A histidine at the end of a helix, flanked by a tyrosine and a methionine, marks our site on the DUF1311 domain-containing protein from Paracoccus. The binder is a minibinder of 81 residues. Every structure here is predicted, and every outcome is computed from the modelled interface rather than measured.

Target sequence: MWHWTIALITIAAVPALAEEADYDPRFLAACLYHMEGEAARAGCIGIGAQVCLDSERTDSAQRMAGCYAAEHDDWQARQDAGLAGLREKHKAPDMLTDGLAARQVWAADLCGAYALTVTDGGETLEVAREECLMRETAHAALTLEPYVPVEREE

Starting binder: MTLSELLERYEQGEPGSPVAIAARYFRRAVRGELEGADEDPSSPAARRLVERALDFVEDFPGSDSPAARALIEALRARLAE

Predicted structure:
């Protein structure tokens, strides 16, 4: 039963695009800490990616896409935390999990189509795709933000 | 100079710097409140917005640069008025 998973784990260890980015999560965290309300916090979307994009090390389309992928991962973690908190309290928790999974599939298809449209399939396709995914995931994360467990040491 | 004009100055000063990004994103996030603060700078809401700007810039990574210190000093001067 468990033996076939070893090969998949080995493949999954390949470095992700976001791990090579010059991304610092402190910028997004600082922005979200100081902004009040969903509308103001939506203004924070992209701040960590923007600092990464302006780094001298970000000198290729691949590294630019990595900046957006890194902030996308940051928002994904926030979304996951909100989902976990909401699931704990919700009467039909599988509906929430299934709904977010369907939203993620829809966002991947939408962002792929968007990226092809705005770049005409050119070298910046992945930059546009990852920025779109970052924004879609950020909006889901912000919707779920009220359910993120609060740290006790505030 | 309005709070909006102050933040815009630092946004445009060193493009791509952390302080410029902080100023740009703060202005964008609080656009509605900023308009009110510019119109009535002596109001409690305007003072609270200046306090929030100061706290944000102080917490933003890279706040030890000369540009960041100058913005922090300008924001503190406005609160002392």
């Amino acid at each position: 039963m468990w033996h076939w998973t070893i090969a998949l784990i080995t493949i999954a260890a390949v470095p992700a695009l976001a791990e090579e980015a010059d991304y610092d999560p402190r910028f997004l965290a600082a922005c979200l800490y100081h902004m009040e309300g969903e509308a103001a916090r939506a203004g924070c979307i992209g701040i960590g990616a923007q600092v990464c994009l302006d780094s001298e090390r970000t000198d290729s389309a691949q590294r630019m896409a990595g900046c957006y992928a890194a902030e996308h991962d940051d928002w994904q973690a926030r979304q996951d935390a909100g989902l976990a908190g909401l699931r704990e309290k919700h009467k039909a928790p599988d509906m929430l999990t299934d709904g977010l999974a369907a939203r993620q599939v829809w966002a991947a298809d939408l962002c792929g189509a968007y990226a092809l449209t705005v770049t005409d399939g050119g070298e910046t396709l992945e930059v546009a795709r990852e920025e779109c995914l970052m924004r879609e995931t950020a909006h889901a994360a912000l919707t779920l933000e009220p359910y993120v467990p609060v740290e006790r040491e505030e | 100079m309005t709070l909006s004009e102050l933040l815009e100055r630092y946004e445009q000063g060193e493009p791509g710097s952390p302080v410029a990004i902080a100023a740009r994103y703060f202005r964008r996030a609080v656009r509605g409140e900023l308009e009110g603060a510019d119109e009535d700078p002596s109001s409690p809401a305007a003072r609270r917005l200046v306090e929030r700007a100061l706290d944000f810039v102080e917490d933003f990574p890279g706040s030890d640069s000369p540009a960041a210190r100058a913005l922090i000093e300008a924001l503190r001067a406005r609160l002392a008025e």

The binder's second helix lies against the target from Met35 to Val51, while its third helix meets target Ala30, Cys31 and His34. In the following loop, binder Phe60 touches target Phe27 and Ile47, and binder Pro61 touches target Arg26 and Phe27. Each variant makes one mutation in the running best, initially this starting binder.

We begin with tyrosine 25 to alanine, in the second helix. The tyrosine rests against target Cys44, Gly46, Ile47 and Gln50 and hydrogen bonds to the Gly46 backbone. With alanine in place, the binder is predicted to bind far worse. Ala25 reaches only target Ile47, and binder Arg24 and Arg28 lose their hydrogen bonds to the target. The ring probably both fills space and positions its neighbours.

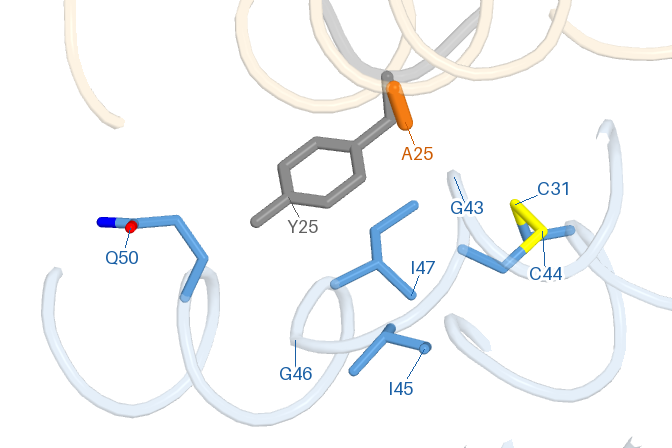
Tyrosine 25 (gray) to alanine (orange), with target residues including Cys44, Gly46, Ile47 and Gln50 in blue. The close-ups each come from a single predicted structure, whose polar contacts are dashed; the text counts only contacts that most of the models share.

Next comes phenylalanine 56 to histidine, in the third helix, where the phenyl ring covers target Ala30, Cys31 and His34. The binder's predicted grip is greatly loosened. No reliable bound arrangement emerges, so we can only infer that a smaller, more polar ring suits this largely nonpolar patch poorly.

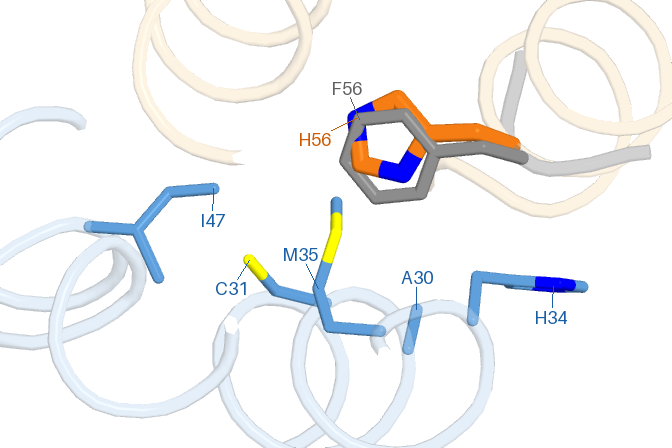
Phenylalanine 56 to histidine, with target Ala30, Cys31 and His34.

Now take alanine 29 to serine, in the second helix. The alanine touches target Met35 and Ala40. In prediction, this variant performs better than the running best, and it is carried forward. Serine keeps both contacts and adds a hydrogen bond to the target's Ala40 backbone, likely a useful gain for very little extra bulk.

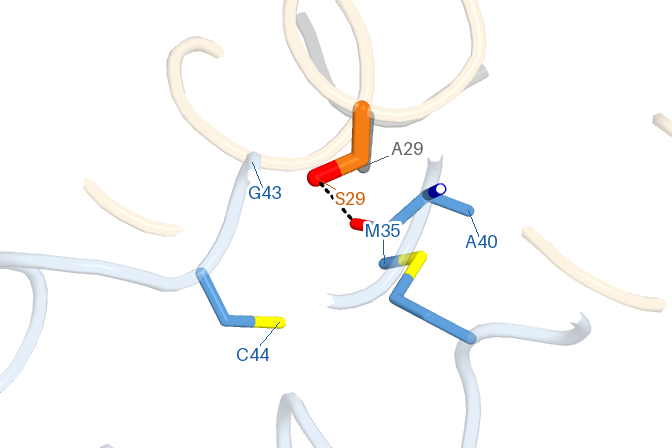
Alanine 29 to serine, with target Met35 and Ala40.

Tyrosine 25 to isoleucine replaces the ring lying on target Cys44, Gly46, Ile47 and Gln50. With this mutation, the binder is expected to bind far worse. It cannot be placed on the target with confidence. Hydrophobicity alone seems insufficient, since isoleucine lacks the tyrosine's reach, flat face and hydroxyl.

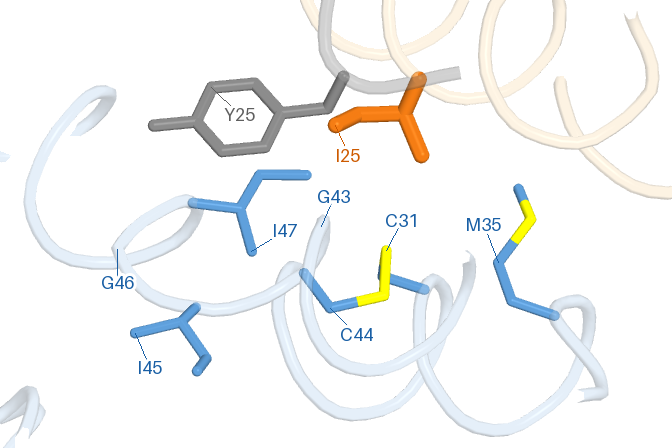
Tyrosine 25 to isoleucine, with target Cys44, Gly46 and Ile47.

Arginine 28 to leucine alters a second-helix residue that hydrogen bonds to the backbone of target Gly43 and Ile45, close to the like charge of target Arg135. The modelled grip is loosened. Leucine makes no lasting target contact, which suggests that the hydrogen bonds are worth more than relief from charge repulsion.

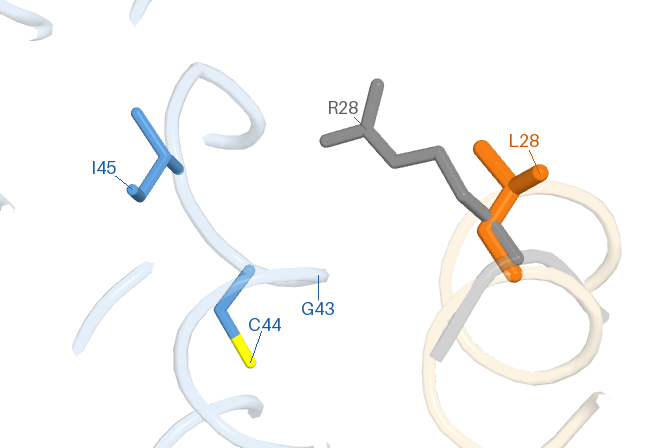
Arginine 28 to leucine, with target Gly43, Cys44 and Ile45.

Consider serine 29 to aspartate. The serine touches target Met35 and Ala40 and bonds to the latter's backbone. This variant is computed to perform far worse than the running best. Aspartate still touches target Ala40 but bonds to the backbone of target Glu36 and Gly37, and the binder shifts. Some contacts form elsewhere, yet binder Tyr25 loses target Cys44 and its bond to Gly46. The new bonds apparently come at the expense of the overall fit.

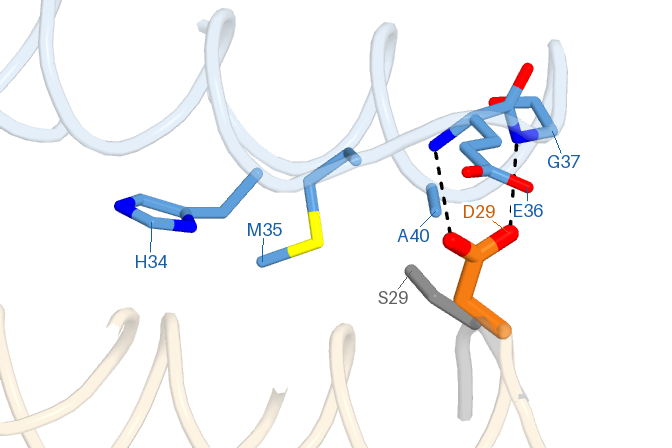
Serine 29 to aspartate, the old binder laid onto the new pose, with target Glu36, Gly37 and Ala40.

Valine 30 to asparagine changes a second-helix residue that only grazes target Met35. With asparagine in place, the binder is predicted to bind better, and the mutation joins Ser29 in the running best. Asn30 also just grazes that methionine, but binder Arg52 now lies against target His34 and Glu36, forming a salt bridge with the glutamate. The benefit looks indirect, and the contacts do not show how it arises.

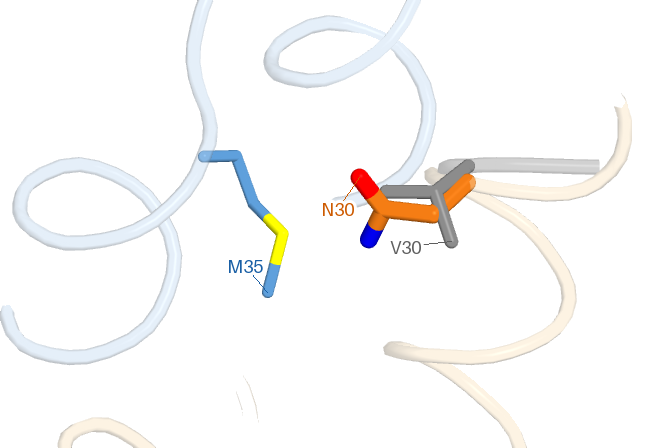
Valine 30 to asparagine, with target Met35.

Isoleucine 21 to threonine alters the early part of the second helix, where the isoleucine meets target Ile47, Gln50 and Val51. The predicted grip stays about as it was, and isoleucine is retained. Threonine touches the same residues, probably because it shares isoleucine's branching at the beta carbon.

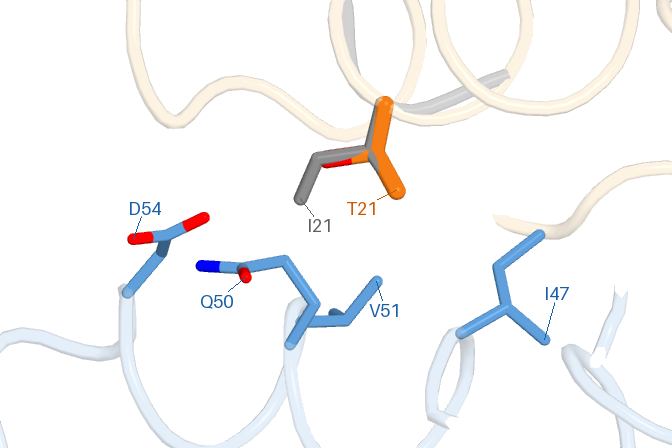
Isoleucine 21 to threonine, with target Ile47, Gln50 and Val51.

Tyrosine 25 to alanine returns, now alongside Ser29 and Asn30. The tyrosine still contacts target Cys44, Gly46, Ile47 and Gln50. In the model, the variant performs worse than the running best. Alanine merely brushes target Cys31, Gly43 and Ile47, binder Arg28 loses its bond to target Ile45, and binder Arg52 leaves target His34. The two adopted mutations apparently cannot make up for the ring.

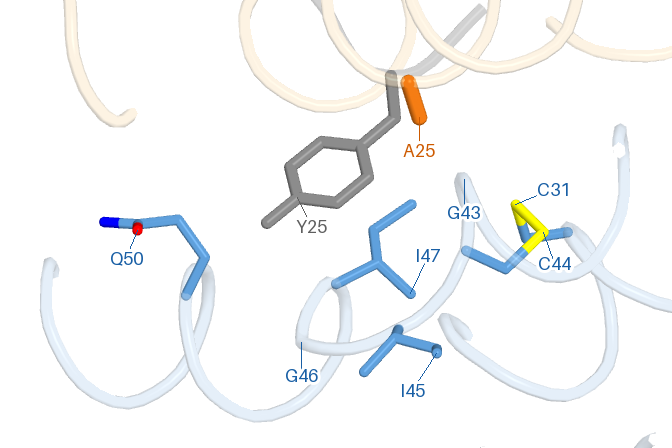
Tyrosine 25 to alanine, with target Cys31, Gly43, Gly46 and Ile47.

Aspartate 55 to tyrosine enlarges a third-helix residue that scarcely reaches target His34. With tyrosine there, the binder is expected to bind about the same, so aspartate stays. Tyr55 hydrogen bonds to that histidine through its own backbone, and the ring seems to add little.

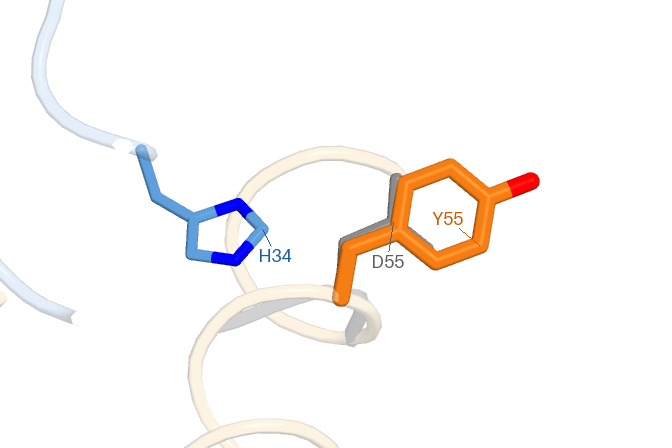
Aspartate 55 to tyrosine, with target His34.

Serine 29 to tryptophan replaces the hydroxyl-bearing residue beside target Met35 and Ala40. The computed grip is greatly weakened, and no dependable pose is found. The space that accepts alanine or serine is probably too tight for an indole ring.

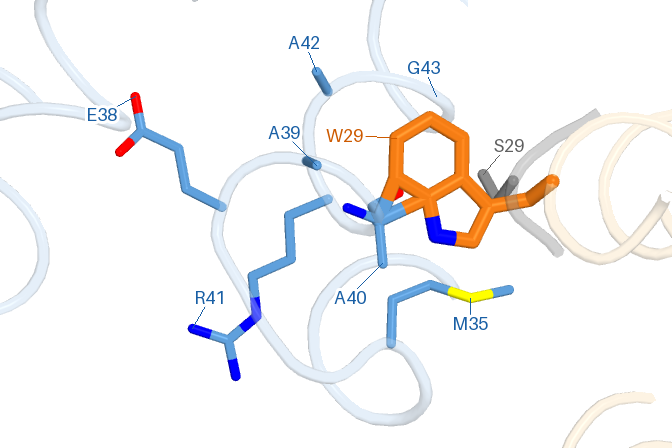
Serine 29 to tryptophan, with target Met35, Ala40 and Gly43.

Aspartate 59 to glutamate lengthens a third-helix side chain that leans on target His34 and hydrogen bonds to it. This variant is predicted to fare far worse than the running best. Glutamate keeps both interactions, although binder Arg52 loses its contact with the histidine. The extra length may strain the local geometry, but the contacts do not explain so large a drop.

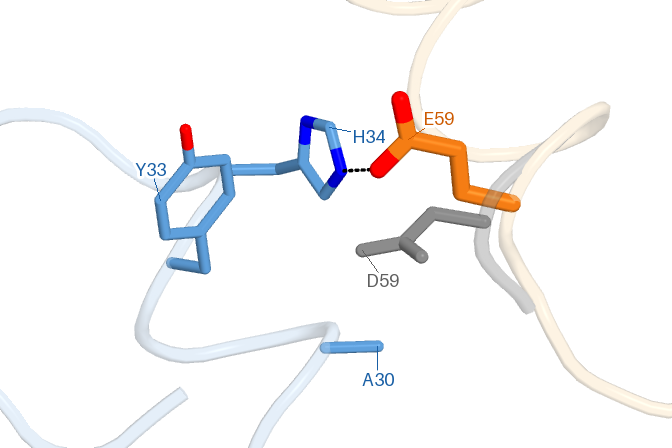
Aspartate 59 to glutamate, with target Ala30, Tyr33 and His34.

Aspartate 59 to asparagine instead keeps the size of this partner of target His34 and removes its charge. With the amide in place, predicted binding is far worse. Asn59 touches the histidine without a hydrogen bond, binder Asp55 bonds to it instead, and binder Arg52 loses contact with it. Together, the two variants suggest that both length and charge matter here.

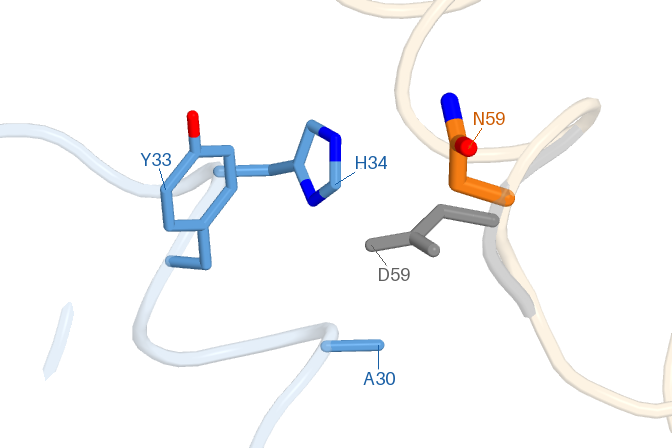
Aspartate 59 to asparagine, with target Ala30, Tyr33 and His34.

Leucine 49 to alanine trims a third-helix residue with no persistent target contact. The modelled grip is loosened sharply. Alanine makes no steady contact either, but binder Arg52 loses target His34 and Glu36, salt bridge included. The leucine may support the helix packing that presents the binding face.

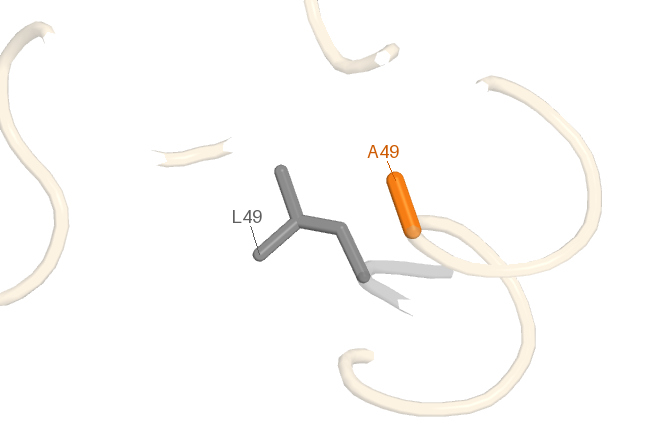
Leucine 49 to alanine, with no target residue near enough to draw.

Phenylalanine 26 to lysine changes a second-helix residue resting on target Met35. In prediction, this variant performs far worse than the running best, and its placement on the target is uncertain. Methionine pairs well with aromatic rings, and a flexible, charged chain is probably a poor substitute.

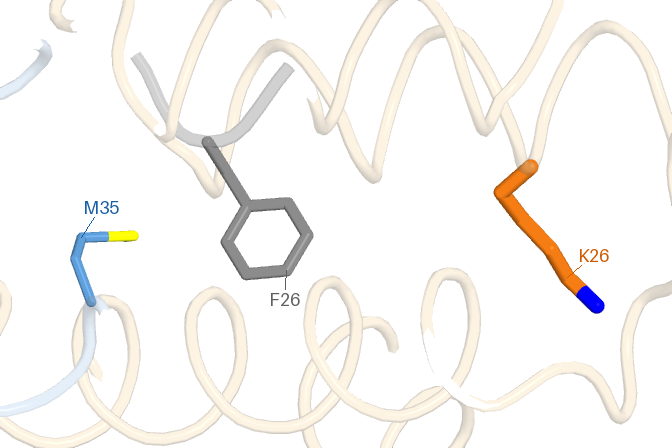
Phenylalanine 26 to lysine, the variant laid onto the earlier design's pose, with target Met35.

Arginine 52 to phenylalanine replaces the third-helix residue that touches target His34 and forms a salt bridge with target Glu36. With phenylalanine there, the binder is expected to bind far worse. No convincing complex results. A rigid nonpolar ring likely fits badly at this polar edge, where it offers no hydrogen bond.

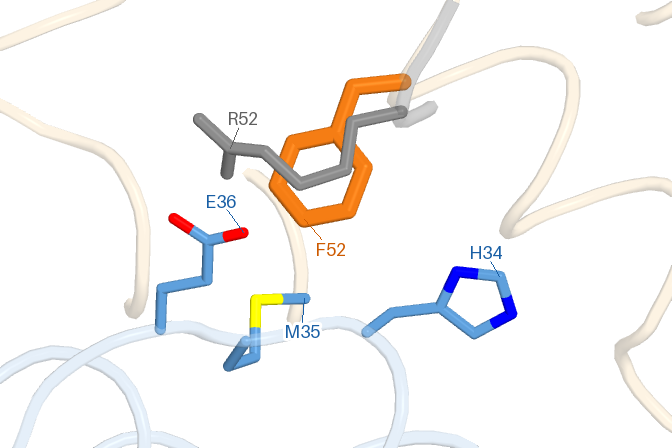
Arginine 52 to phenylalanine, with target His34, Met35 and Glu36.

Isoleucine 21 to glutamine alters the contact with target Ile47, Gln50 and Val51. The predicted grip is loosened. Glutamine keeps target Gln50 and Val51 and gains a hydrogen bond to Asp54, but gives up Ile47, while binder Arg52 slips off target His34. The added bond seemingly does not repay the loss of compact packing.

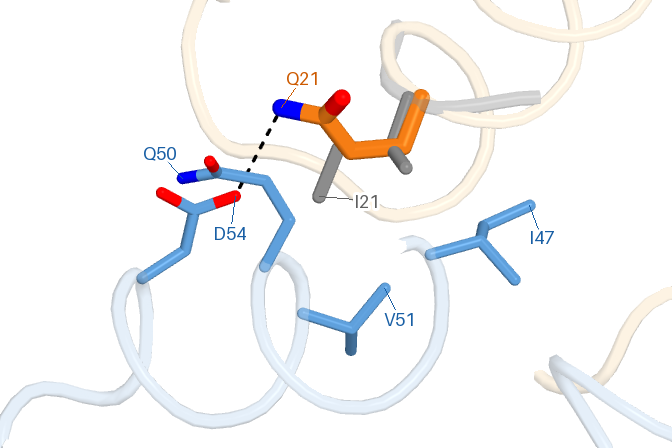
Isoleucine 21 to glutamine, with target Ile47, Gln50, Val51 and Asp54.

Arginine 52 to asparagine shortens the side chain that meets target His34 and Glu36. The variant is computed to perform on par with the running best, and arginine stays. Asparagine hydrogen bonds to the target's His34 backbone, suggesting that another polar interaction can stand in for the salt bridge.

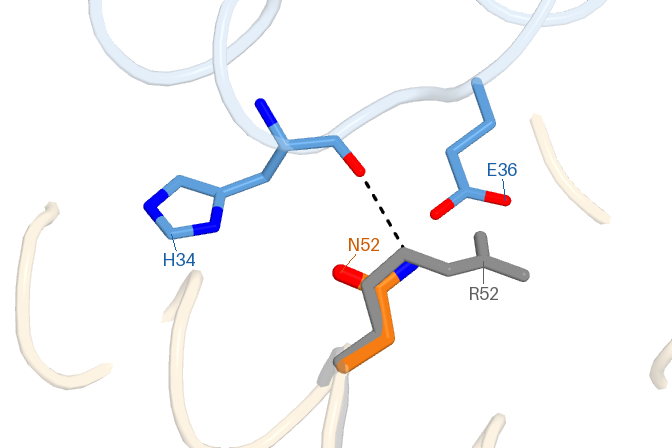
Arginine 52 to asparagine, with target His34 and Glu36.

Tyrosine 25 to lysine replaces the ring that spans target Cys44, Gly46, Ile47 and Gln50. With lysine in place, the binder is predicted to bind far worse, and it finds no trustworthy position on the target. Lysine has length and can donate hydrogen bonds, but presumably cannot reproduce the ring's broad packing.

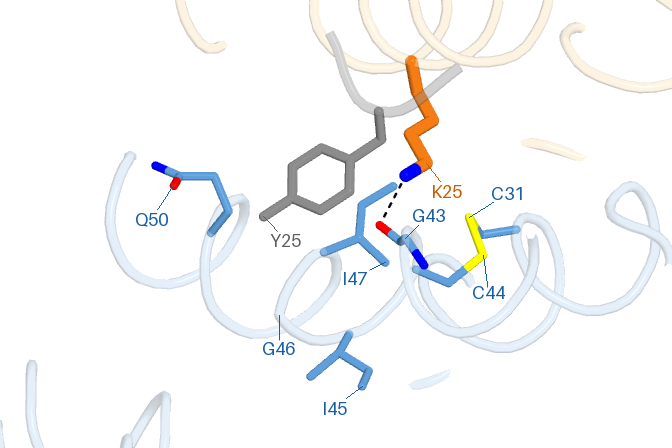
Tyrosine 25 to lysine, with target Cys44, Gly46, Ile47 and Gln50.

The best design overall carries alanine 29 to serine and valine 30 to asparagine. It is predicted to bind far better than the start, with a confidently modelled interface.

Final binder: MTLSELLERYEQGEPGSPVAIAARYFRRSNRGELEGADEDPSSPAARRLVERALDFVEDFPGSDSPAARALIEALRARLAE

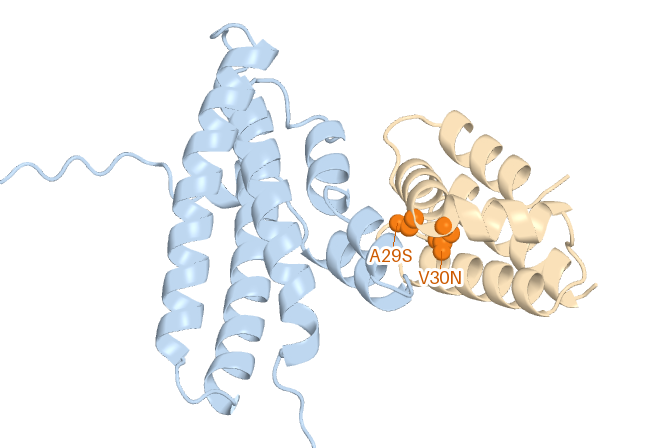
The final complex, with the target pale blue, the binder pale orange, and the changed side chains Ser29 and Asn30 as orange spheres.

Against this target, the predictions favor an aromatic centre on the binder: Tyr25 on the target's Cys44 to Gln50 stretch, Phe26 on target Met35, and Phe56 across target Ala30, Cys31, His34 and Met35. Beside these, binder position 21 suits a beta-branched residue, either isoleucine or threonine. Binder Phe60 and Pro61 extend the interface over target Phe27, though no variant tests them.

Around that centre, they favor well-fitted polar groups on the binder: Arg28 and a small Ser29 bonding to the target backbone, Asp59 paired with target His34, and arginine or asparagine at position 52. They also favor Asn30 and Leu49, which seem to act indirectly. They disfavor stripping out the aromatic rings or swapping them for the polar residues tried, adding bulk or negative charge at 29, placing nonpolar residues at 28 or 52, and changing either the length or the charge of Asp59.